# Fitting a minibinder to a Streptomyces carrier domain

This site on a Streptomyces carrier domain-containing protein poses a problem of mixed chemistry. Greasy side chains lie among acidic and basic ones, on both helices and loops, so a binder must cover nonpolar surface without stranding polar groups.

Target sequence: MTDRAETATVTAEGAADGTAPGPDPVEEAARAWWIRVASPDGAPPAPDADFFAVGCTSLQAVMVTGGISEDLDEEVPVRLLLQNSRYGAFVTALRAFLATPDDEATDPGRPAW

Starting binder, 63 residues with three helices: SSEDEEDEFVEETAEELAEAVRLMREEGISEDRIKKNLISAAEFLAPNDELARKIYEKVMSLL

Folding the sequences together gives this model.
């Protein structure tokens, strides 16, 4: 007695909404310090805003990365901003750096000099 | 002449970084984070390790 009569069940809906993530603490820290240092009007940066095009210098870059480092309790080398000076590129590089536990993501100890 | 250019670079860079250190202290950033950020900046901005060390030492003397 093989009985393969089964009822068709139709439930197929991938309403797989990813979650709109809530506040991302990495981007929140980056945005806050960028605004604090590079945006005197307090306007949030566009993704293509260039940190140096508005007249910021290495001094301001050091302040931004130092502040983010304190807020996140993570090392944030200033080269991330100096080499990725557009806001969106910087946030992307910062997330990638913090997600990667390699020599660049940790305190390397004293410099060789 | 080349040494003079290096000395001017070291002095100018160190003055700028020393001001950044003072501003980071005013913002309440911890000394450990400031030191690591300063070392990272000196290493990136200097063309070699000798000048990076000179910049770091000069910053310390200005603070």
């Amino acid at each position: 007695m093989t009985d393969r009569a089964e009822t068709a069940t139709v439930t197929a809906e991938g309403a797989a909404d990813g979650t709109a993530p809530g506040p991302d603490p990495v981007e929140e820290a980056a945005r806050a310090w960028w605004i604090r240092v590079a945006s005197p009007d307090g306007a949030p940066p566009a993704p293509d805003a260039d940190f140096f095009a508005v007249g910021c210098t290495s001094l301001q870059a050091v302040m931004v990365t130092g502040g983010i480092s304190e807020d996140l309790d993570e090392e944030v080398p200033v080269r991330l901003l100096l080499q990725n000076s557009r806001y969106g590129a910087f946030v992307t590089a910062l997330r990638a750096f913090l997600a990667t536990p390699d020599d660049e993501a940790t305190d390397p100890g004293r410099p060789a000099w | 002449s080349s040494e003079d250019e290096e000395d001017e670079f070291v002095e100018e860079t160190a003055e700028e970084l020393a001001e950044a250190v003072r501003l980071m202290r005013e913002e309440g950033i911890s000394e450990d984070r400031i030191k690591k950020n300063l070392i990272s900046a000196a290493e990136f901005l200097a063309p070699n390790d000798e000048l990076a060390r000179k910049i770091y030492e000069k910053v310390m003397s200005l603070l």

All structures and effects on binding here are computed predictions, not measurements. Each round mutates the binder and compares it with the baseline, the best design so far.

## Helix 2 and the target's tail

Round 1. Is the F44Y variant predicted to bind worse than the baseline?

Result: No, better, and it becomes the baseline. In helix 2, Tyr44 lies against target Arg79, Leu82 and Gln83, just as Phe44 does. A hydroxyl may suit this partly polar patch, but the unchanged contacts leave the gain unexplained.

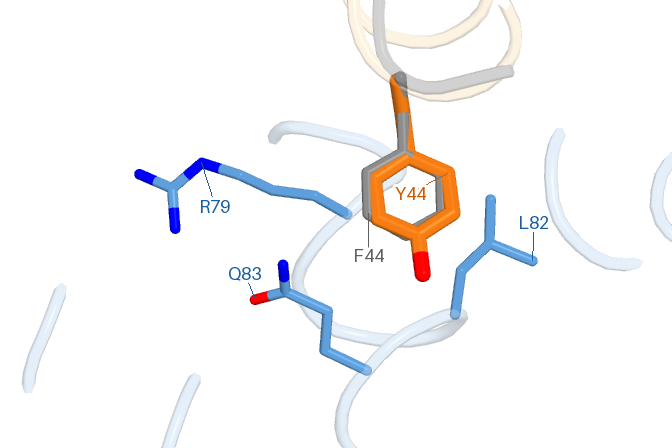
F44Y beside target Arg79, Leu82 and Gln83, with the old side chain gray, the new one orange and the target's residues blue. The close-ups each come from a single predicted structure, whose polar contacts are dashed; the description keeps to bonds found in a majority of the models.

Round 2. Is the variant with I39R and D49P predicted to bind more strongly?

Result: Yes, and both carry forward. Arg39 in helix 2 keeps the contact Ile39 makes with target Trp113 and adds a hydrogen bond to the Pro111 backbone, despite lying against the like-charged Arg110. In helix 3, Pro49 trades Asp49's contact with target Trp113 for a glancing one with Pro111. Neither mutation can be credited separately.

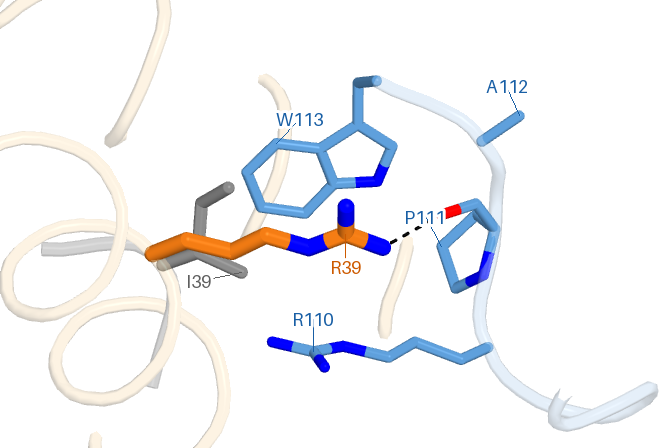
I39R beside target Arg110, Pro111, Ala112 and Trp113.

## Helices 1 and 2 and their connecting loop

Round 3. Does E27L make a better or a worse binder in the model?

Result: A worse one, so the baseline stays. Glu27 in helix 1 rests on target Trp33 and forms a salt bridge with Arg36. Leucine touches both but cannot pair charges, which probably accounts for the loss.

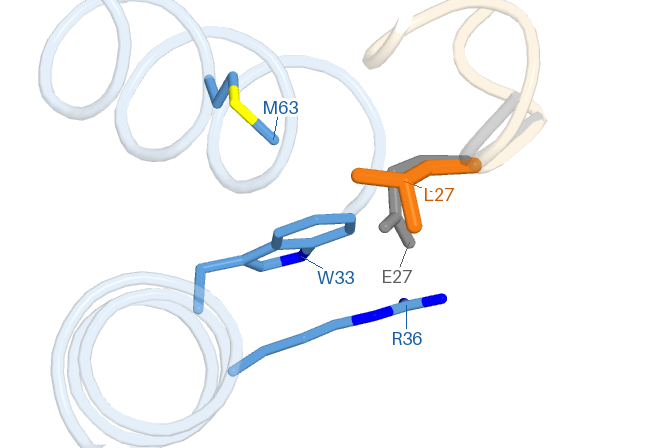
E27L beside target Trp33, Arg36 and Met63.

Round 4. Going by the prediction, would we regret ordering I29V with K36R?

Result: Probably; predicted binding is far worse, and the pair is dropped. The binder's loop residue Ile29 lies over target Gly66, Gly67 and Glu70, while Lys36 in helix 2 has no stable partner. The variant cannot be placed reliably, and this round cannot divide the blame.

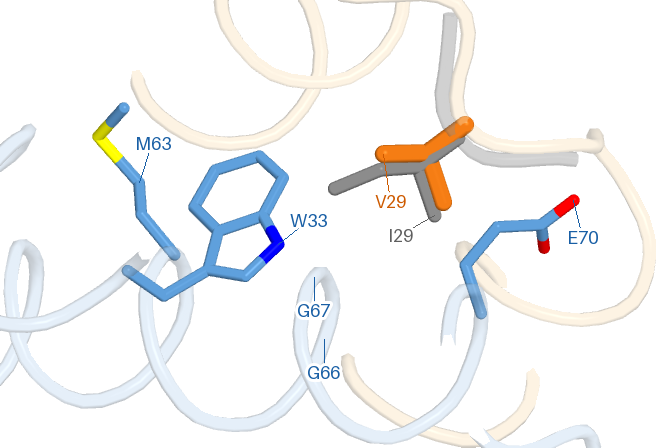
I29V beside target Trp33, Met63, Gly66, Gly67 and Glu70.

Round 5. Do L17Y and S40I leave the target more firmly bound in the model?

Result: No, far less firmly, and neither is kept. Leu17 in helix 1 only grazes target Val62. Ser40 in helix 2 meets target Pro77 and hydrogen-bonds to the Val78 backbone. Isoleucine's side chain cannot hydrogen-bond, but with two mutations and an uncertain placement, the cause remains open.

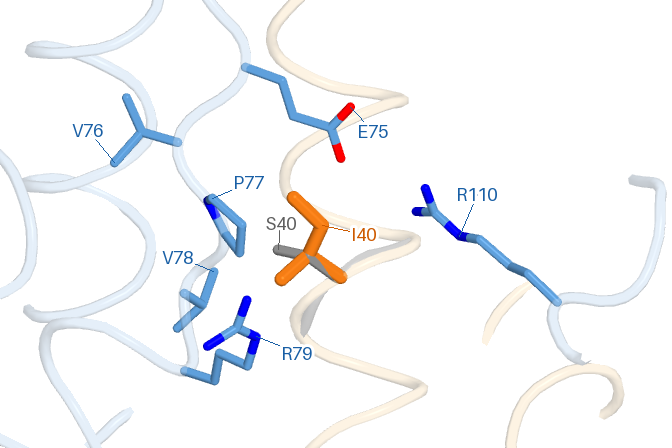
S40I, with the variant overlaid on the earlier design's pose, beside target Glu75, Val76, Pro77, Val78, Arg79 and Arg110.

Round 6. Are E27Y and N37W expected to strengthen, weaken or preserve binding?

Result: They weaken predicted binding greatly and are discarded. Tyrosine removes the charge that pairs with target Arg36. Tryptophan replaces Asn37 in helix 2, which hydrogen-bonds to target Thr65 and sits close against Gly66. Lost polar pairing or crowding could contribute, though the model finds no dependable arrangement to inspect.

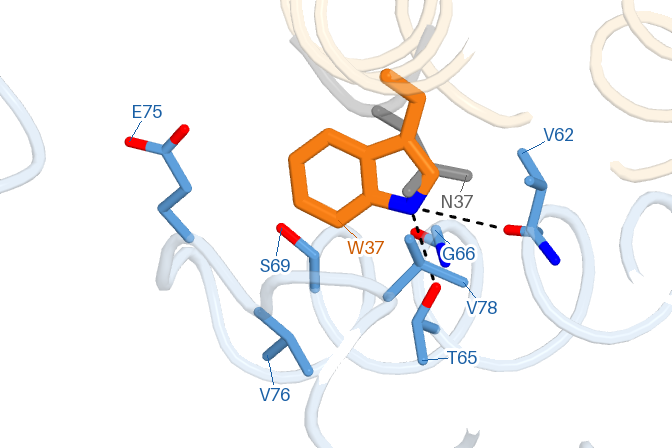
N37W beside target Val62, Thr65, Gly66, Ser69, Glu75, Val76 and Val78.

Round 7. Is K36R alone predicted to bind worse than the baseline?

Result: Yes, far worse, so Lys36 stays. Neither side chain holds a steady target contact. The binder's nearby Arg33 moves its hydrogen bond from the backbone of target Asp73 to that of Ser69 and loses touch with Glu74. The effect may be indirect, but these shifts hardly explain its size.

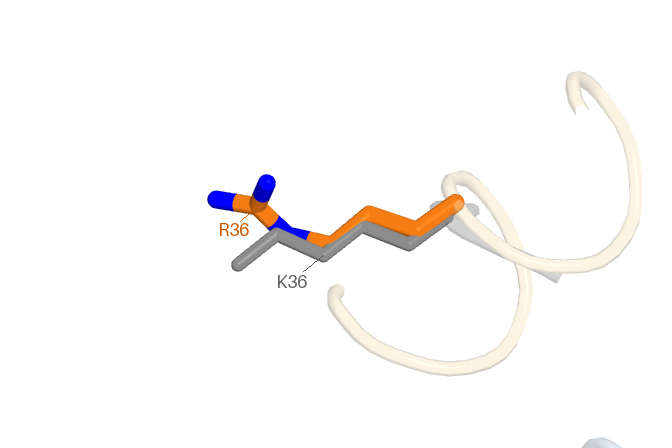
K36R, with no target residue near enough to draw.

## Helix 2 and the loop before it

Round 8. Is the variant with R33T and S40D predicted to bind more strongly?

Result: Yes, and it becomes the baseline. In helix 2, Thr33 gives up Arg33's contacts with target Asp73 and Glu74, salt bridge included, but stays against Ser69 and Glu70 and hydrogen-bonds to the latter. Asp40 retains serine's contacts with target Pro77 and the Val78 backbone.

Elsewhere, binder Lys36 gains a salt bridge to target Glu75, and binder Tyr44 reaches Val78 and hydrogen-bonds to Gln83, while some packing against target Val62, Gly66 and Val78 is lost. The gain may reflect this resettling, and it belongs to the pair.

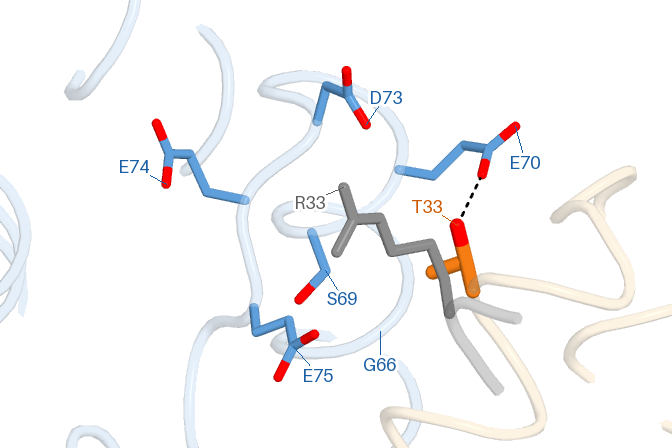
R33T beside target Gly66, Ser69, Glu70, Asp73, Glu74 and Glu75.

Round 9. Does I29V alone make a better or a worse binder in the model?

Result: A far worse one, with no trustworthy placement, so Ile29 stays. In this baseline it touches target Trp33, Gly67 and Glu70. Valine is just one carbon smaller, which suggests that the loop needs isoleucine's full reach to fill the space over the target's glycine.

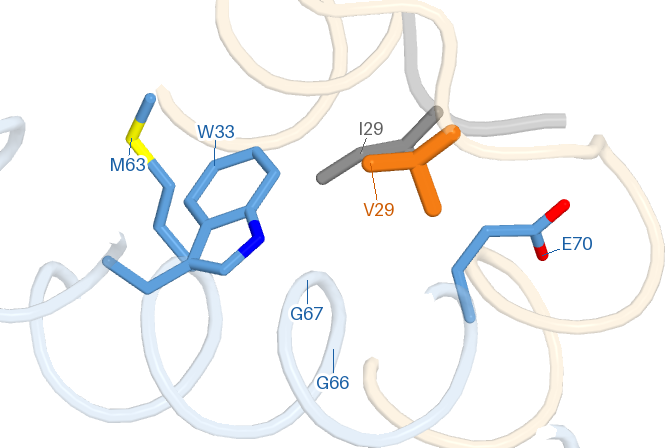
I29V beside target Trp33, Met63, Gly66, Gly67 and Glu70.

Round 10. Would we regret ordering N37Q, judging by predicted binding?

Result: Not really; the prediction is about the same, and the baseline keeps Asn37. Glutamine preserves the hydrogen bond to target Thr65 and the contact with Gly66, fits against Thr65 and adds a hydrogen bond to the Val76 backbone. The longer amide appears tolerated, but its extra contacts bring no clear benefit.

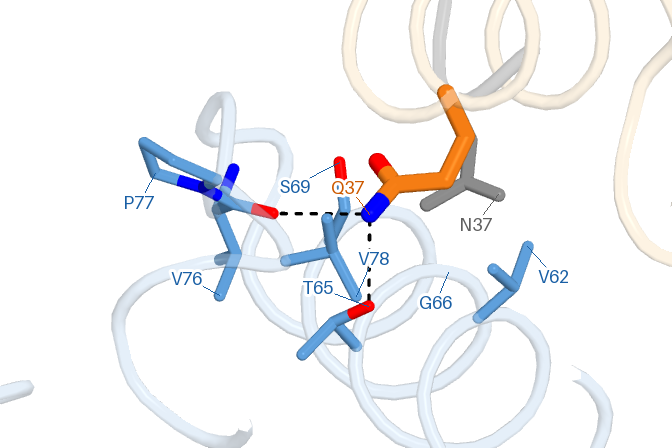
N37Q beside target Val62, Thr65, Gly66, Ser69, Val76, Pro77 and Val78.

Round 11. Do I29V and K36Y leave the target more firmly bound in the model?

Result: No, far less firmly; the docking is uncertain and both are dropped. Tyrosine cannot reproduce Lys36's salt bridge to target Glu75. However, I29V alone already causes a large predicted loss, so we learn little about Tyr36.

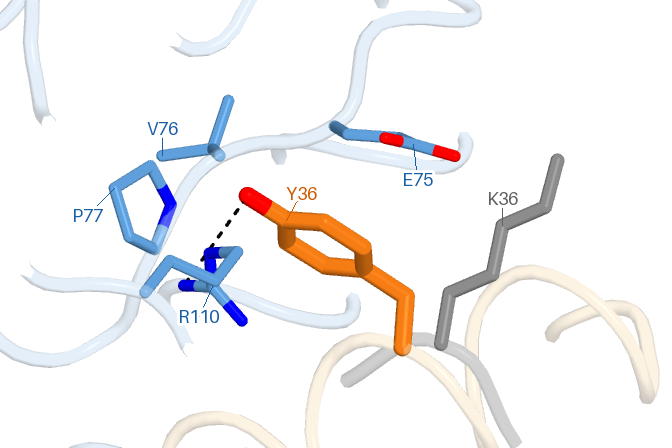
K36Y beside target Glu75, Val76, Pro77 and Arg110.

Round 12. Is G28V expected to strengthen, weaken or preserve binding?

Result: It weakens predicted binding sharply, so Gly28 stays. Either residue at this loop position only brushes target Glu70. Yet binder Ile29 loses target Trp33 and binder Arg39 leaves Arg110, while binder Met24 and Leu45 gain contacts with target Val62 and Ser58, respectively. Glycine may permit a backbone turn that branched valine resists.

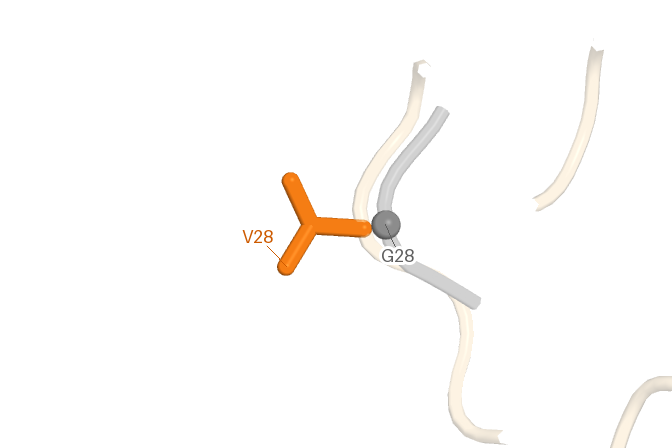
G28V, with no target residue close enough to show.

## Helix 1 and the far end of helix 2

Round 13. Is the variant with E27I and A41N predicted to bind worse than the baseline?

Result: Yes, far worse, and it is set aside. Isoleucine, like leucine, cannot form Glu27's salt bridge to target Arg36. Asparagine puts a larger, polar group where Ala41 in helix 2 lightly touches target Val62 and Val78. Either could matter, and the modelled complex is too uncertain to say which.

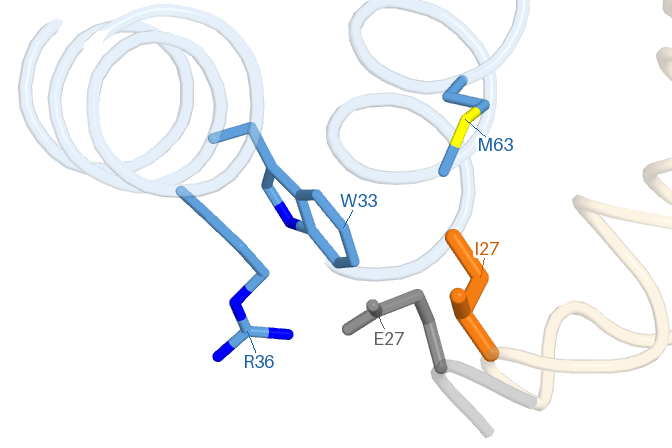
E27I beside target Trp33, Arg36 and Met63.

Round 14. Is the variant with L17N and A41S predicted to bind more strongly?

Result: No, far more weakly, and neither is kept. Leu17 and Ala41 both skim target Val62, and both become polar. That may suit the greasy surroundings poorly or disturb the binder's own core, but the variant has no reliable position on the target to check.

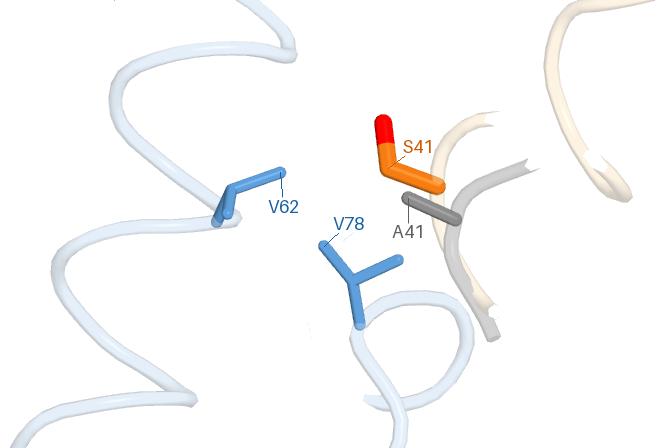
A41S beside target Val62 and Val78.

Round 15. Does E43L make a better or a worse binder in the model?

Result: Neither; it is comparable, and Glu43 stays. In helix 2, leucine loses glutamate's salt bridge to target Arg110, keeps the Trp113 contact and adds Pro111. Binder Arg39 also gains a hydrogen bond to the target's Trp113 backbone. These gains may offset the lost charge pair.

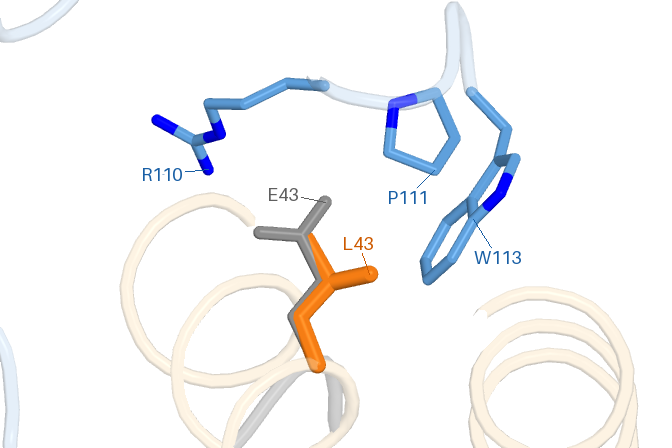
E43L beside target Arg110, Pro111 and Trp113.

Round 16. Going by the prediction, would we regret ordering L45F?

Result: No, predicted binding improves, and it becomes the baseline. Leu45 in helix 2 has no lasting target contact, whereas phenylalanine reaches target Ser58 and Leu82. Covering this surface apparently outweighs the loss of hydrogen bonds from binder Asn37 to target Thr65 and from binder Tyr44 to target Gln83.

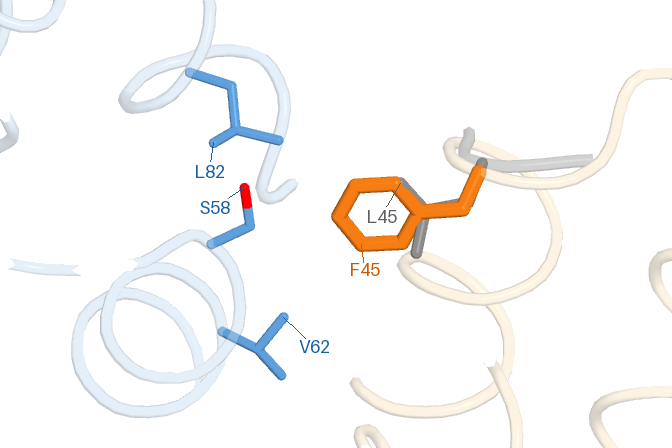
L45F beside target Ser58, Val62 and Leu82.

## What this target wants

The best design carries R33T, I39R, S40D, F44Y, L45F and D49P. It is predicted to bind far better than the start, with a confidently modelled interface.

Final binder: SSEDEEDEFVEETAEELAEAVRLMREEGISEDTIKKNLRDAAEYFAPNPELARKIYEKVMSLL

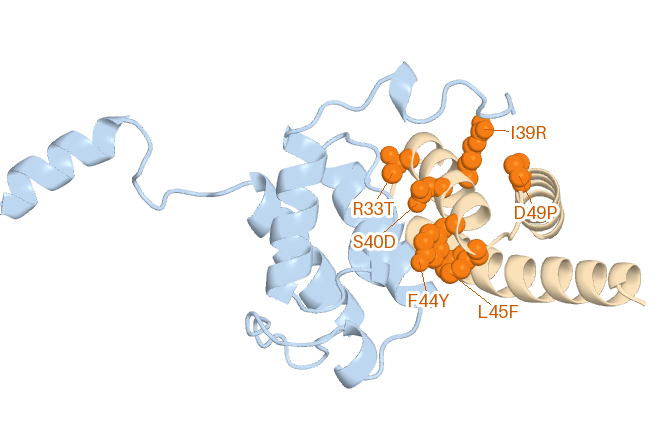
The final complex, with the target pale blue, the binder pale orange and side chains that differ from the start as orange spheres.

The predictions favor aromatic side chains at binder positions 44 and 45, with tyrosine and phenylalanine around target Leu82. They favor Gly28 and Ile29 in the loop, Glu27 opposite target Arg36, and lysine over arginine at binder position 36.

Along helix 2, they favor polar residues able to hydrogen-bond: Thr33 to target Glu70, and Arg39 and Asp40 to target backbone, though each is introduced in a pair. Binder position 37 accepts either amide, and 43 accepts glutamate or leucine. Binder Ala20, Leu23 and Met24 cover the patch of target Leu59, Val62 and Met63, while binder Ala52, Arg53 and Tyr56 meet Trp113; these positions are untested.

The predictions argue against shortening binder Ile29, putting valine at 28 or removing the charge at 27. Replacing binder Leu17 or Ala41, or trying Trp37 or Ile40, also looks risky, although that evidence comes only from paired mutations.